# Side-chain replacements in a minibinder against a DUF4180 protein

Target, a DUF4180 domain-containing protein from Cytophagales: MTNHYVHEVNGEQITVFTSKETVIDNPQLFLDIIFNLPTEKIVLYKENLHESFFDLKSGVAGELLQKIVNYSMSLGIVGDFSVYQSKSLRDFIYESNKSNRIVFVSTLEEALDRLSR

Starting design, a 76-residue minibinder: NEEEEEEEEEEEIIDEIFRRLSEIDEAYERNGRFSEEAIQRFLQYVEDVVEKEGLEGLIPLALFGLNLRLERRRRR

Structure prediction before any mutation:
Amino acid sequence: MTNHYVHEVNGEQITVFTSKETVIDNPQLFLDIIFNLPTEKIVLYKENLHESFFDLKSGVAGELLQKIVNYSMSLGIVGDFSVYQSKSLRDFIYESNKSNRIVFVSTLEEALDRLSR
Amino acid sequence: NEEEEEEEEEEEIIDEIFRRLSEIDEAYERNGRFSEEAIQRFLQYVEDVVEKEGLEGLIPLALFGLNLRLERRRRR
Repeated sequence: MTNHYVHEVNGEQITVFTSKETVIDNPQLFLDIIFNLPTEKIVLYKENLHESFFDLKSGVAGELLQKIVNYSMSLGIVGDFSVYQSKSLRDFIYESNKSNRIVFVSTLEEALDRLSR
Repeated sequence: NEEEEEEEEEEEIIDEIFRRLSEIDEAYERNGRFSEEAIQRFLQYVEDVVEKEGLEGLIPLALFGLNLRLERRRRR
């Protein structure tokens, strides 16, 4: 059973995580998954993240994303983020999207484009 | 109600964290280097508000925001 594939874009190799049933709710599970993937540029889907990730006061987002920064990795999260009403979450997503390190985008194509820059 | 008021207070604190992070960015843009004083004021604010309001989950968020900005300078 294959839970990921590697896509090549602009000379960069990017791993797309495809397990739709995997829900990441803690830093250890997150690390176990990303360290078993073959590249440092990773795409996840919004549904792969437990809803506590999107509750900023839970600490989940900060802890997970700090690992991405600490290990010199990049992450694209694909999903519909327009459904969120929280101003702080919208601001967080907006700030993260200013760089190409950790991006929240609506399509796989955009994630691959942003991570290959 | 109390739940709505708590969410509004939490949103205000998170907004202030981001405002202070923007202040750090602005100092960098102005001076070509990060302001140690602005970073220390930011860290003190986070520590104070977390102790006062009990929002410990915001510590990882604040540190992520700061470290992401600091890592831009290193580019390695």

The site on the target was mostly helical. Leu56, Leu65, Val69, Phe92 and the strand residue Ile102 offered a hydrophobic surface, alongside Gly62 and Gln66. The target's other polar groups there included Lys57, Glu63, Ser86, Lys87, Ser88, Asp91 and Glu95. The binder met this site with helices 1 and 3.

All structures and changes in binding described here were computed, and none was measured. Each variant was made from the best design so far and compared with it.

## Pro60Leu

Pro60Leu, in binder helix 3, was predicted to weaken the interaction with the target greatly. In the starting design, the proline ring rested against target Gly62 and Glu63. With leucine there was no reliable model of the complex, so its contacts were unknown. Glycine leaves the surface of a helix exposed, and proline's compact ring may have suited that spot while also constraining the binder's backbone. The starting design was retained.

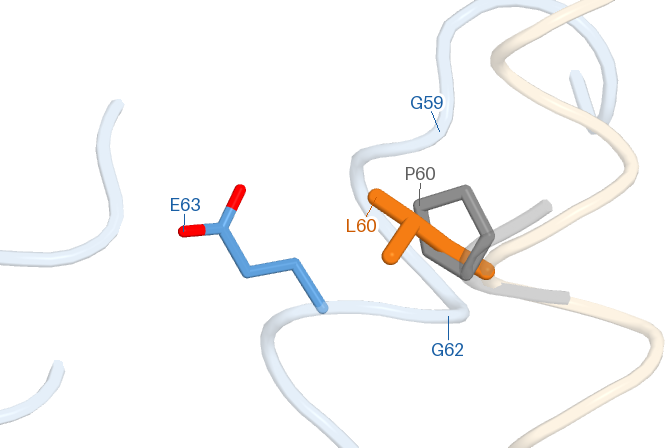
Pro60Leu, with the old side chain in gray, the new one in orange, and target Gly59, Gly62 and Glu63 in blue. The close-ups each come from a single predicted structure, whose polar contacts are dashed; the discussion ignores those that don't recur across predictions.

## Glu11Leu

The Glu11Leu variant showed reduced binding in the prediction. Glu11, in binder helix 1, had formed hydrogen bonds with target Ser86 and Ser88, including the backbone of Ser88. The variant could not be placed on the target with confidence. A leucine side chain cannot accept hydrogen bonds, which was a plausible reason for the decline, and the glutamate stayed.

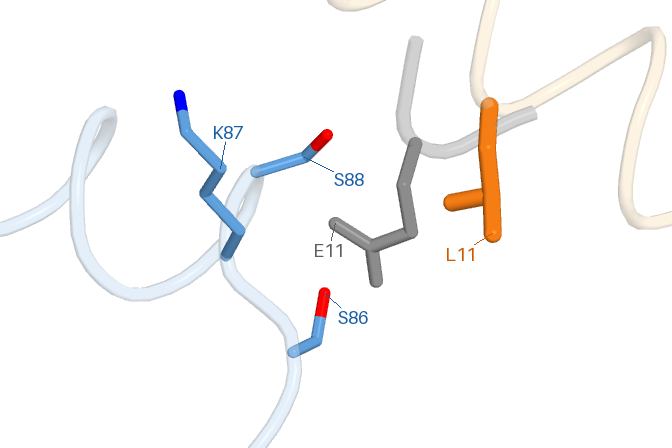
Glu11Leu beside target Ser86, Lys87 and Ser88.

## Pro60Gln

Carrying Pro60Gln, the binder was expected to attach far less firmly. Once more, no trustworthy bound arrangement emerged to compare with proline's fit against target Gly62 and Glu63. A polar side chain had now fared as poorly as a hydrophobic one, suggesting that proline's shape or rigidity mattered more than polarity. The replacement was dropped.

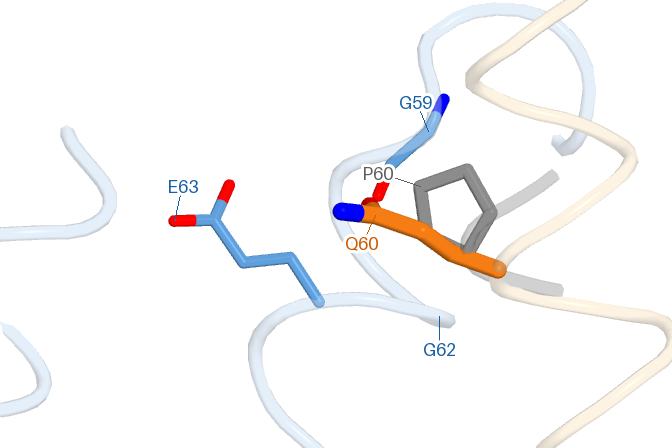
Pro60Gln beside target Gly59, Gly62 and Glu63.

## Phe64Leu

The Phe64Leu variant's affinity was estimated to be close to that of the starting design. Phe64, in binder helix 3, had lain against target Leu65, Val69, Phe92 and Ile102. Leucine no longer reached Val69 or Ile102, but it still met Leu65 and Phe92, kept the backbone hydrogen bond to target Gln66 and also packed against that residue.

Elsewhere, target Lys57 gained a contact with binder Ile14 and lost its salt bridge to binder Glu10, and binder Asn67 lost its hydrogen bond to target Gln66. A like-charge pairing between binder Asp15 and target Asp91 disappeared, while one between binder Arg72 and target Lys98 appeared. A smaller hydrophobic side chain seemed adequate here, but it brought no advantage and Phe64 was kept.

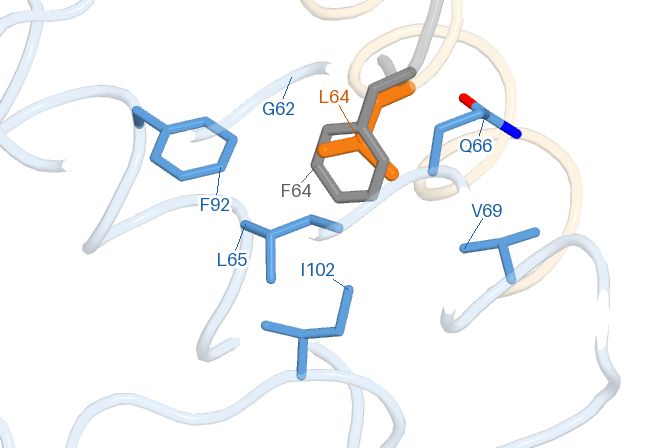
Phe64Leu among target Gly62, Leu65, Gln66, Val69, Phe92 and Ile102.

## Leu63Lys

Leu63Lys, in binder helix 3, greatly strengthened the predicted interaction. Both leucine and lysine only grazed target Gln66, and the one other change was the loss of the hydrogen bond between the backbone of binder Phe64 and that glutamine. The contacts did not explain the gain. Lysine may have been better suited to a partly exposed position on an acidic binder, but that remained conjecture. This variant became the best design so far, and Lys63 was carried forward.

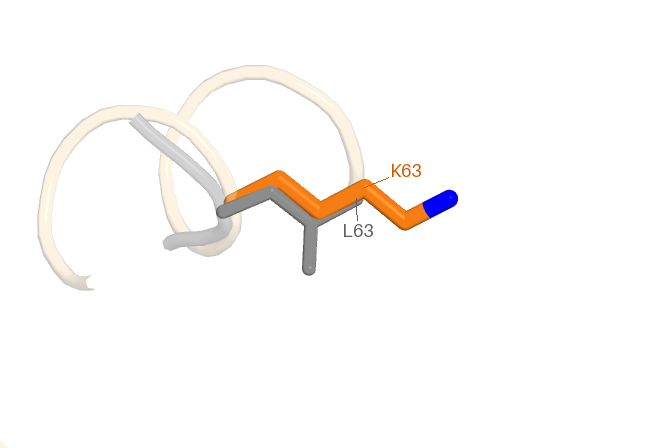
Leu63Lys, with no target residue near enough to be drawn.

## Asn67Leu

The Asn67Leu variant showed improved computed binding over the Lys63 design. Asn67, in binder helix 3, had touched target Gln66 and formed a hydrogen bond with it. Leucine gave up that bond, stayed against Gln66 and reached target Val69 as well. In addition, the backbone of binder Pro60 gained a hydrogen bond to target Gln66, and binder Leu68 settled against target Glu95.

The exchange probably paid off because it extended the hydrophobic contact while the glutamine found another polar partner. The design with both Lys63 and Leu67 became the best so far.

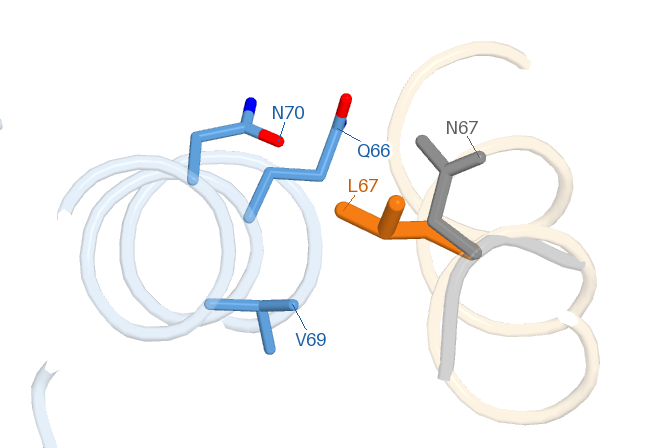
Asn67Leu beside target Gln66, Val69 and Asn70.

## Pro60His

With Pro60His, the binder was predicted to hold the target much less firmly. In the best design so far, Pro60 nestled against target Gly59, Gly62 and Glu63, with its backbone hydrogen-bonded to target Gln66. The histidine variant gave no dependable bound structure. The improvements nearby in helix 3 had apparently not made proline dispensable, and it was retained.

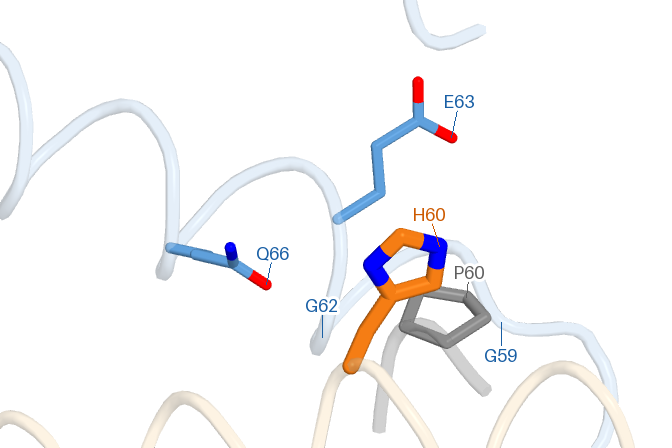
Pro60His beside target Gly59, Gly62, Glu63 and Gln66.

## Arg72Lys

The Arg72Lys variant's affinity was estimated to be far lower than that of the best design so far. Arg72, in binder helix 3, had made a salt bridge with target Glu95, whereas lysine made no lasting contact with the target. Binder Leu68 and Arg69 also stopped packing against that glutamate. Positive charge alone seemed insufficient, perhaps because the pairing needed arginine's longer reach and broad guanidinium group. Arg72 stayed.

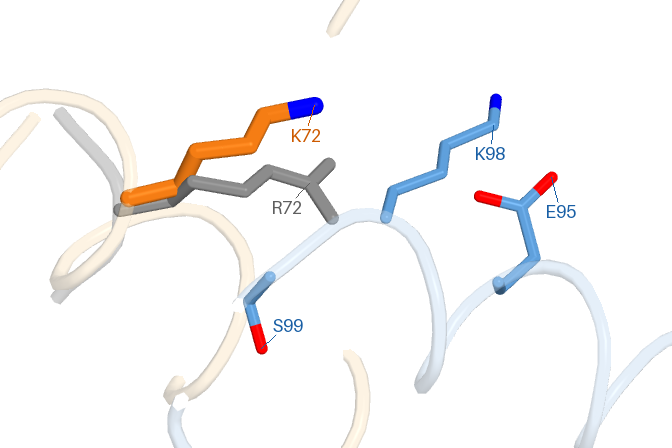
Arg72Lys near target Glu95, Lys98 and Ser99.

## Glu11Met

Glu11Met weakened the modelled interaction. Methionine only brushed target Ser86 and Ser88, where glutamate had formed hydrogen bonds. Binder Asp15 picked up a hydrogen bond to target Ser88, evidently without making up the difference. Together with Glu11Leu, this suggested that the serines needed a good hydrogen-bond acceptor, for which a nonpolar chain of similar length was no substitute. The replacement was not kept.

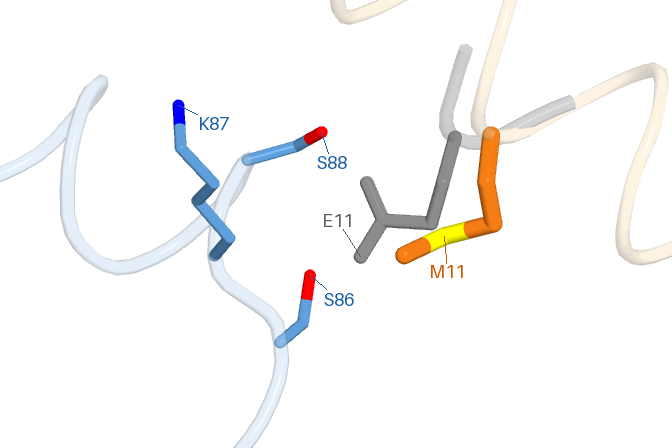
Glu11Met beside target Ser86, Lys87 and Ser88.

## Arg69Glu

The Arg69Glu variant showed sharply reduced predicted binding. Arg69, in binder helix 3, had lain along target Glu95 and formed a salt bridge with it. Glutamate found no stable partner on the target, and binder Leu68 lost its contact with target Glu95. Binder Arg72 gained a contact with target Ser99, and binder Asp25 no longer sat near the like charge of target Glu95. Loss of the arginine's interactions was the likely cause of the decline, possibly compounded by repulsion from the new acid. The variant was set aside.

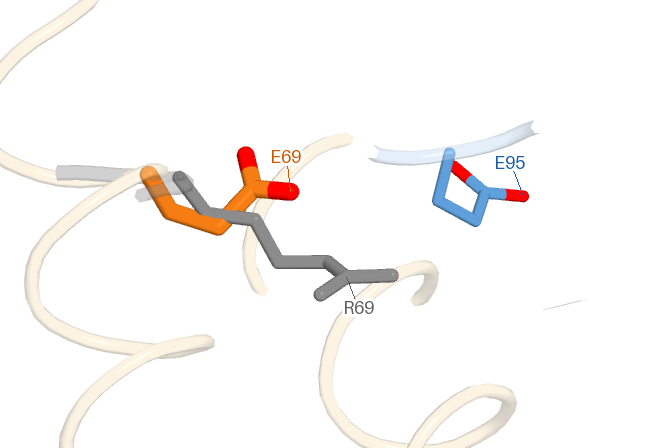
Arg69Glu and target Glu95.

## Phe18Leu

Carrying Phe18Leu, the binder was expected to attach less firmly. In the best design so far, Phe18 of helix 1 spanned target Leu56, Ser88, Asp91 and Phe92, of which leucine reached only Ser88. Binder Arg72 gained a contact with target Ser99, while binder Leu68 lost one with target Glu95. Leucine appeared too small to cover the surface that the flat aromatic ring had occupied, and Phe18 was retained.

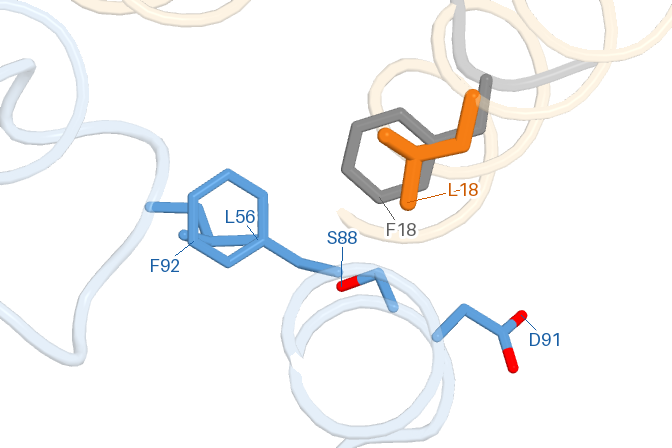
Phe18Leu among target Leu56, Ser88, Asp91 and Phe92.

## Phe18Tyr

The estimated affinity of the Phe18Tyr variant fell far below that of the best design so far. Tyrosine still met target Phe92, but traded target Leu56, Ser88 and Asp91 for Glu95. Binder Glu11 lost its hydrogen bonds to the side chain and backbone of target Ser88. Binder Arg69 came near the like-charged target Lys98, while binder Asp25 was no longer close to target Glu95.

The added hydroxyl may have had no room where phenylalanine sat, displacing the ring and disturbing the hydrogen bonds along helix 1. The replacement was discarded.

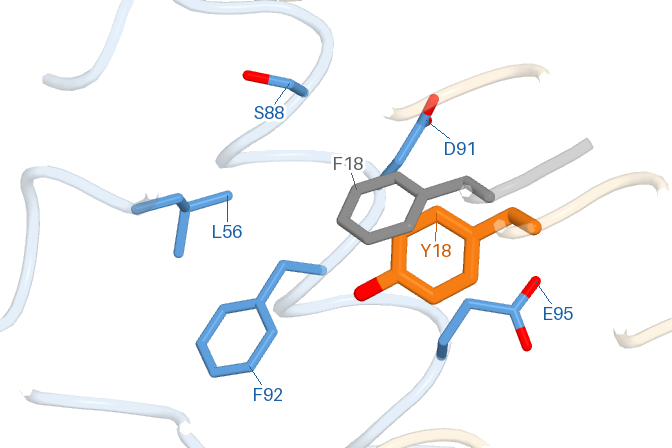
Phe18Tyr among target Leu56, Ser88, Asp91, Phe92 and Glu95.

## Arg69His

Arg69His was computed to weaken the interaction severely. Histidine made only glancing contact with target Glu95, in place of arginine's packing and salt bridge. Binder Leu68 and Asp25 also drew away from that glutamate, and binder Phe18 lost contact with target Leu56. Being shorter and mostly uncharged at neutral pH, histidine probably could not reproduce the ion pair. Arg69 was kept.

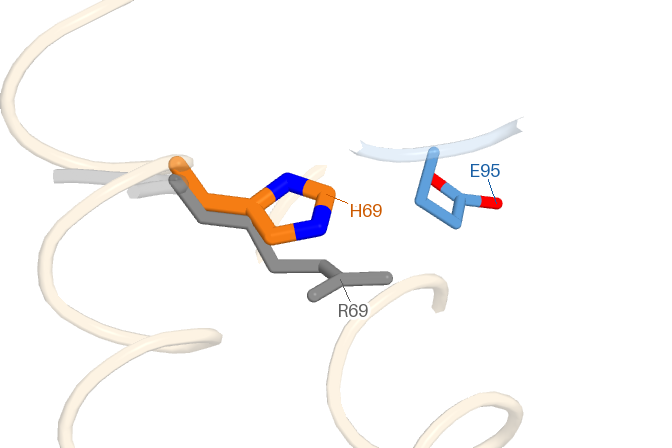
Arg69His and target Glu95.

## Pro60Ala

The Pro60Ala variant showed greatly reduced binding in the prediction. Its placement was too uncertain to tell what became of proline's contacts with target Gly59, Gly62, Glu63 and Gln66. Because alanine is small, crowding alone could not readily account for the results at this position. A need for proline's ring or its restricted backbone fitted them better, and the proline stayed.

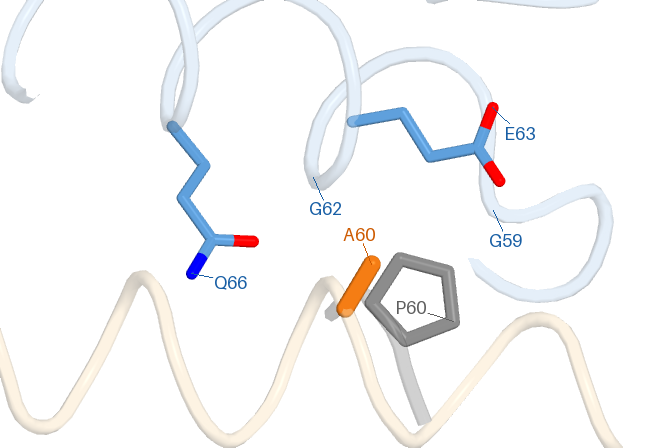
Pro60Ala beside target Gly59, Gly62, Glu63 and Gln66.

## Arg69Leu

With Arg69Leu, the binder was predicted to attach far less firmly. Leucine kept neither arginine's salt bridge nor its packing with target Glu95, and made no other consistent contact. Binder Leu68 lost its contact with that glutamate, and the like-charge approach of binder Asp25 to it also disappeared. Since leucine added no repelling charge, losing the arginine seemed enough to do the damage. The variant was not carried forward.

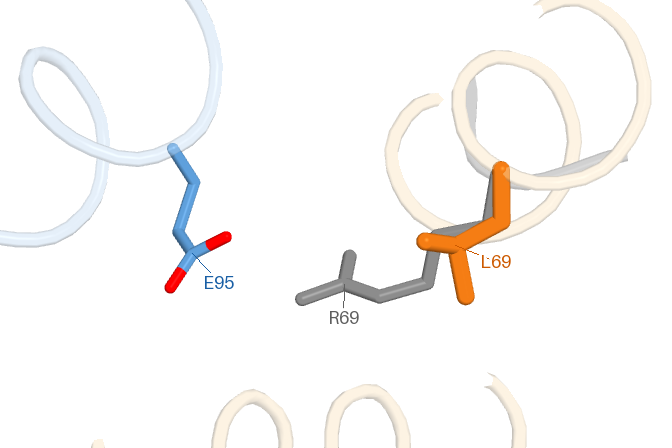
Arg69Leu and target Glu95.

## Arg69Ala

The Arg69Ala variant's affinity was estimated to be much lower than that of the best design so far. Alanine had no persistent contact with the target, so this position's salt bridge to target Glu95 was gone. On helix 1, binder Phe18 also lost its contacts with target Leu56, Ser88 and Asp91. This suggested that the arginine helped seat the binder as a whole, and it was retained.

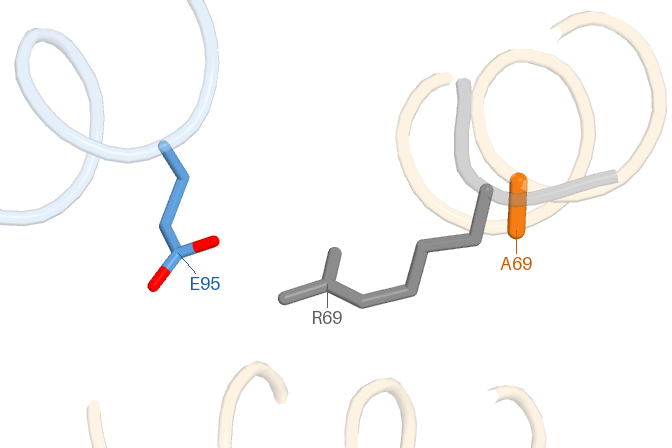
Arg69Ala and target Glu95.

## Asp15Glu

Asp15Glu, in binder helix 1, left the predicted interaction about the same. In the best design so far, Asp15 sat near the like-charged target Asp91 and lacked the salt bridge to target Lys87 seen in the starting design. The longer glutamate made that bridge and leaned on target Ser88, but remained close to target Asp91. An exposed salt bridge may contribute little once the cost of shedding water and fixing flexible side chains is paid. Asp15 was kept.

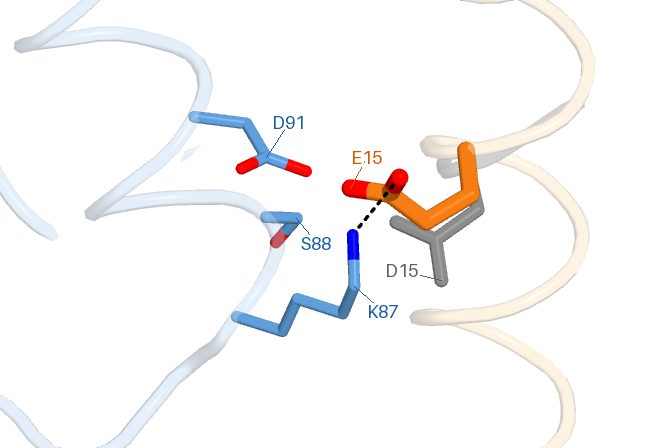
Asp15Glu beside target Lys87, Ser88 and Asp91.

## The resulting design

The best design overall carried Leu63Lys and Asn67Leu. It was predicted to bind far better than the starting design, and its interface was modelled with confidence.

Final sequence: NEEEEEEEEEEEIIDEIFRRLSEIDEAYERNGRFSEEAIQRFLQYVEDVVEKEGLEGLIPLAKFGLLLRLERRRRR

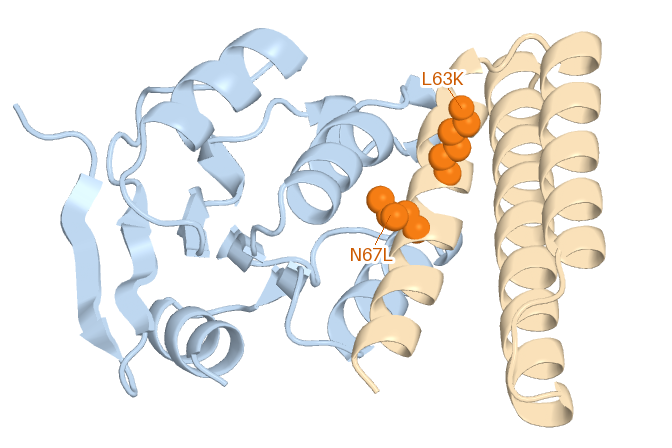
The whole final complex, with the target in pale blue, the binder in pale orange, and the side chains from Leu63Lys and Asn67Leu as orange spheres.

## What this target wants from a binder

On binder helix 3, the predictions favored proline at position 60 against target Gly59, Gly62 and Glu63. They accepted either phenylalanine or leucine at 64, facing target Leu65 and Phe92, and preferred leucine to asparagine at 67, beside target Gln66 and Val69. Lysine was strongly preferred to leucine at 63, for reasons the contacts did not reveal. Arginine was favored at both 69 and 72, paired with target Glu95.

On binder helix 1, they favored glutamate at 11 as a hydrogen-bond acceptor for target Ser86 and Ser88, and phenylalanine at 18 across target Leu56, Ser88, Asp91 and Phe92. Either acidic residue served at 15.

The changes to avoid, according to the predictions, were replacing binder Pro60, making position 11 nonpolar, shrinking Phe18 or adding a hydroxyl to it, and giving up either arginine at target Glu95, even for lysine in the case of Arg72.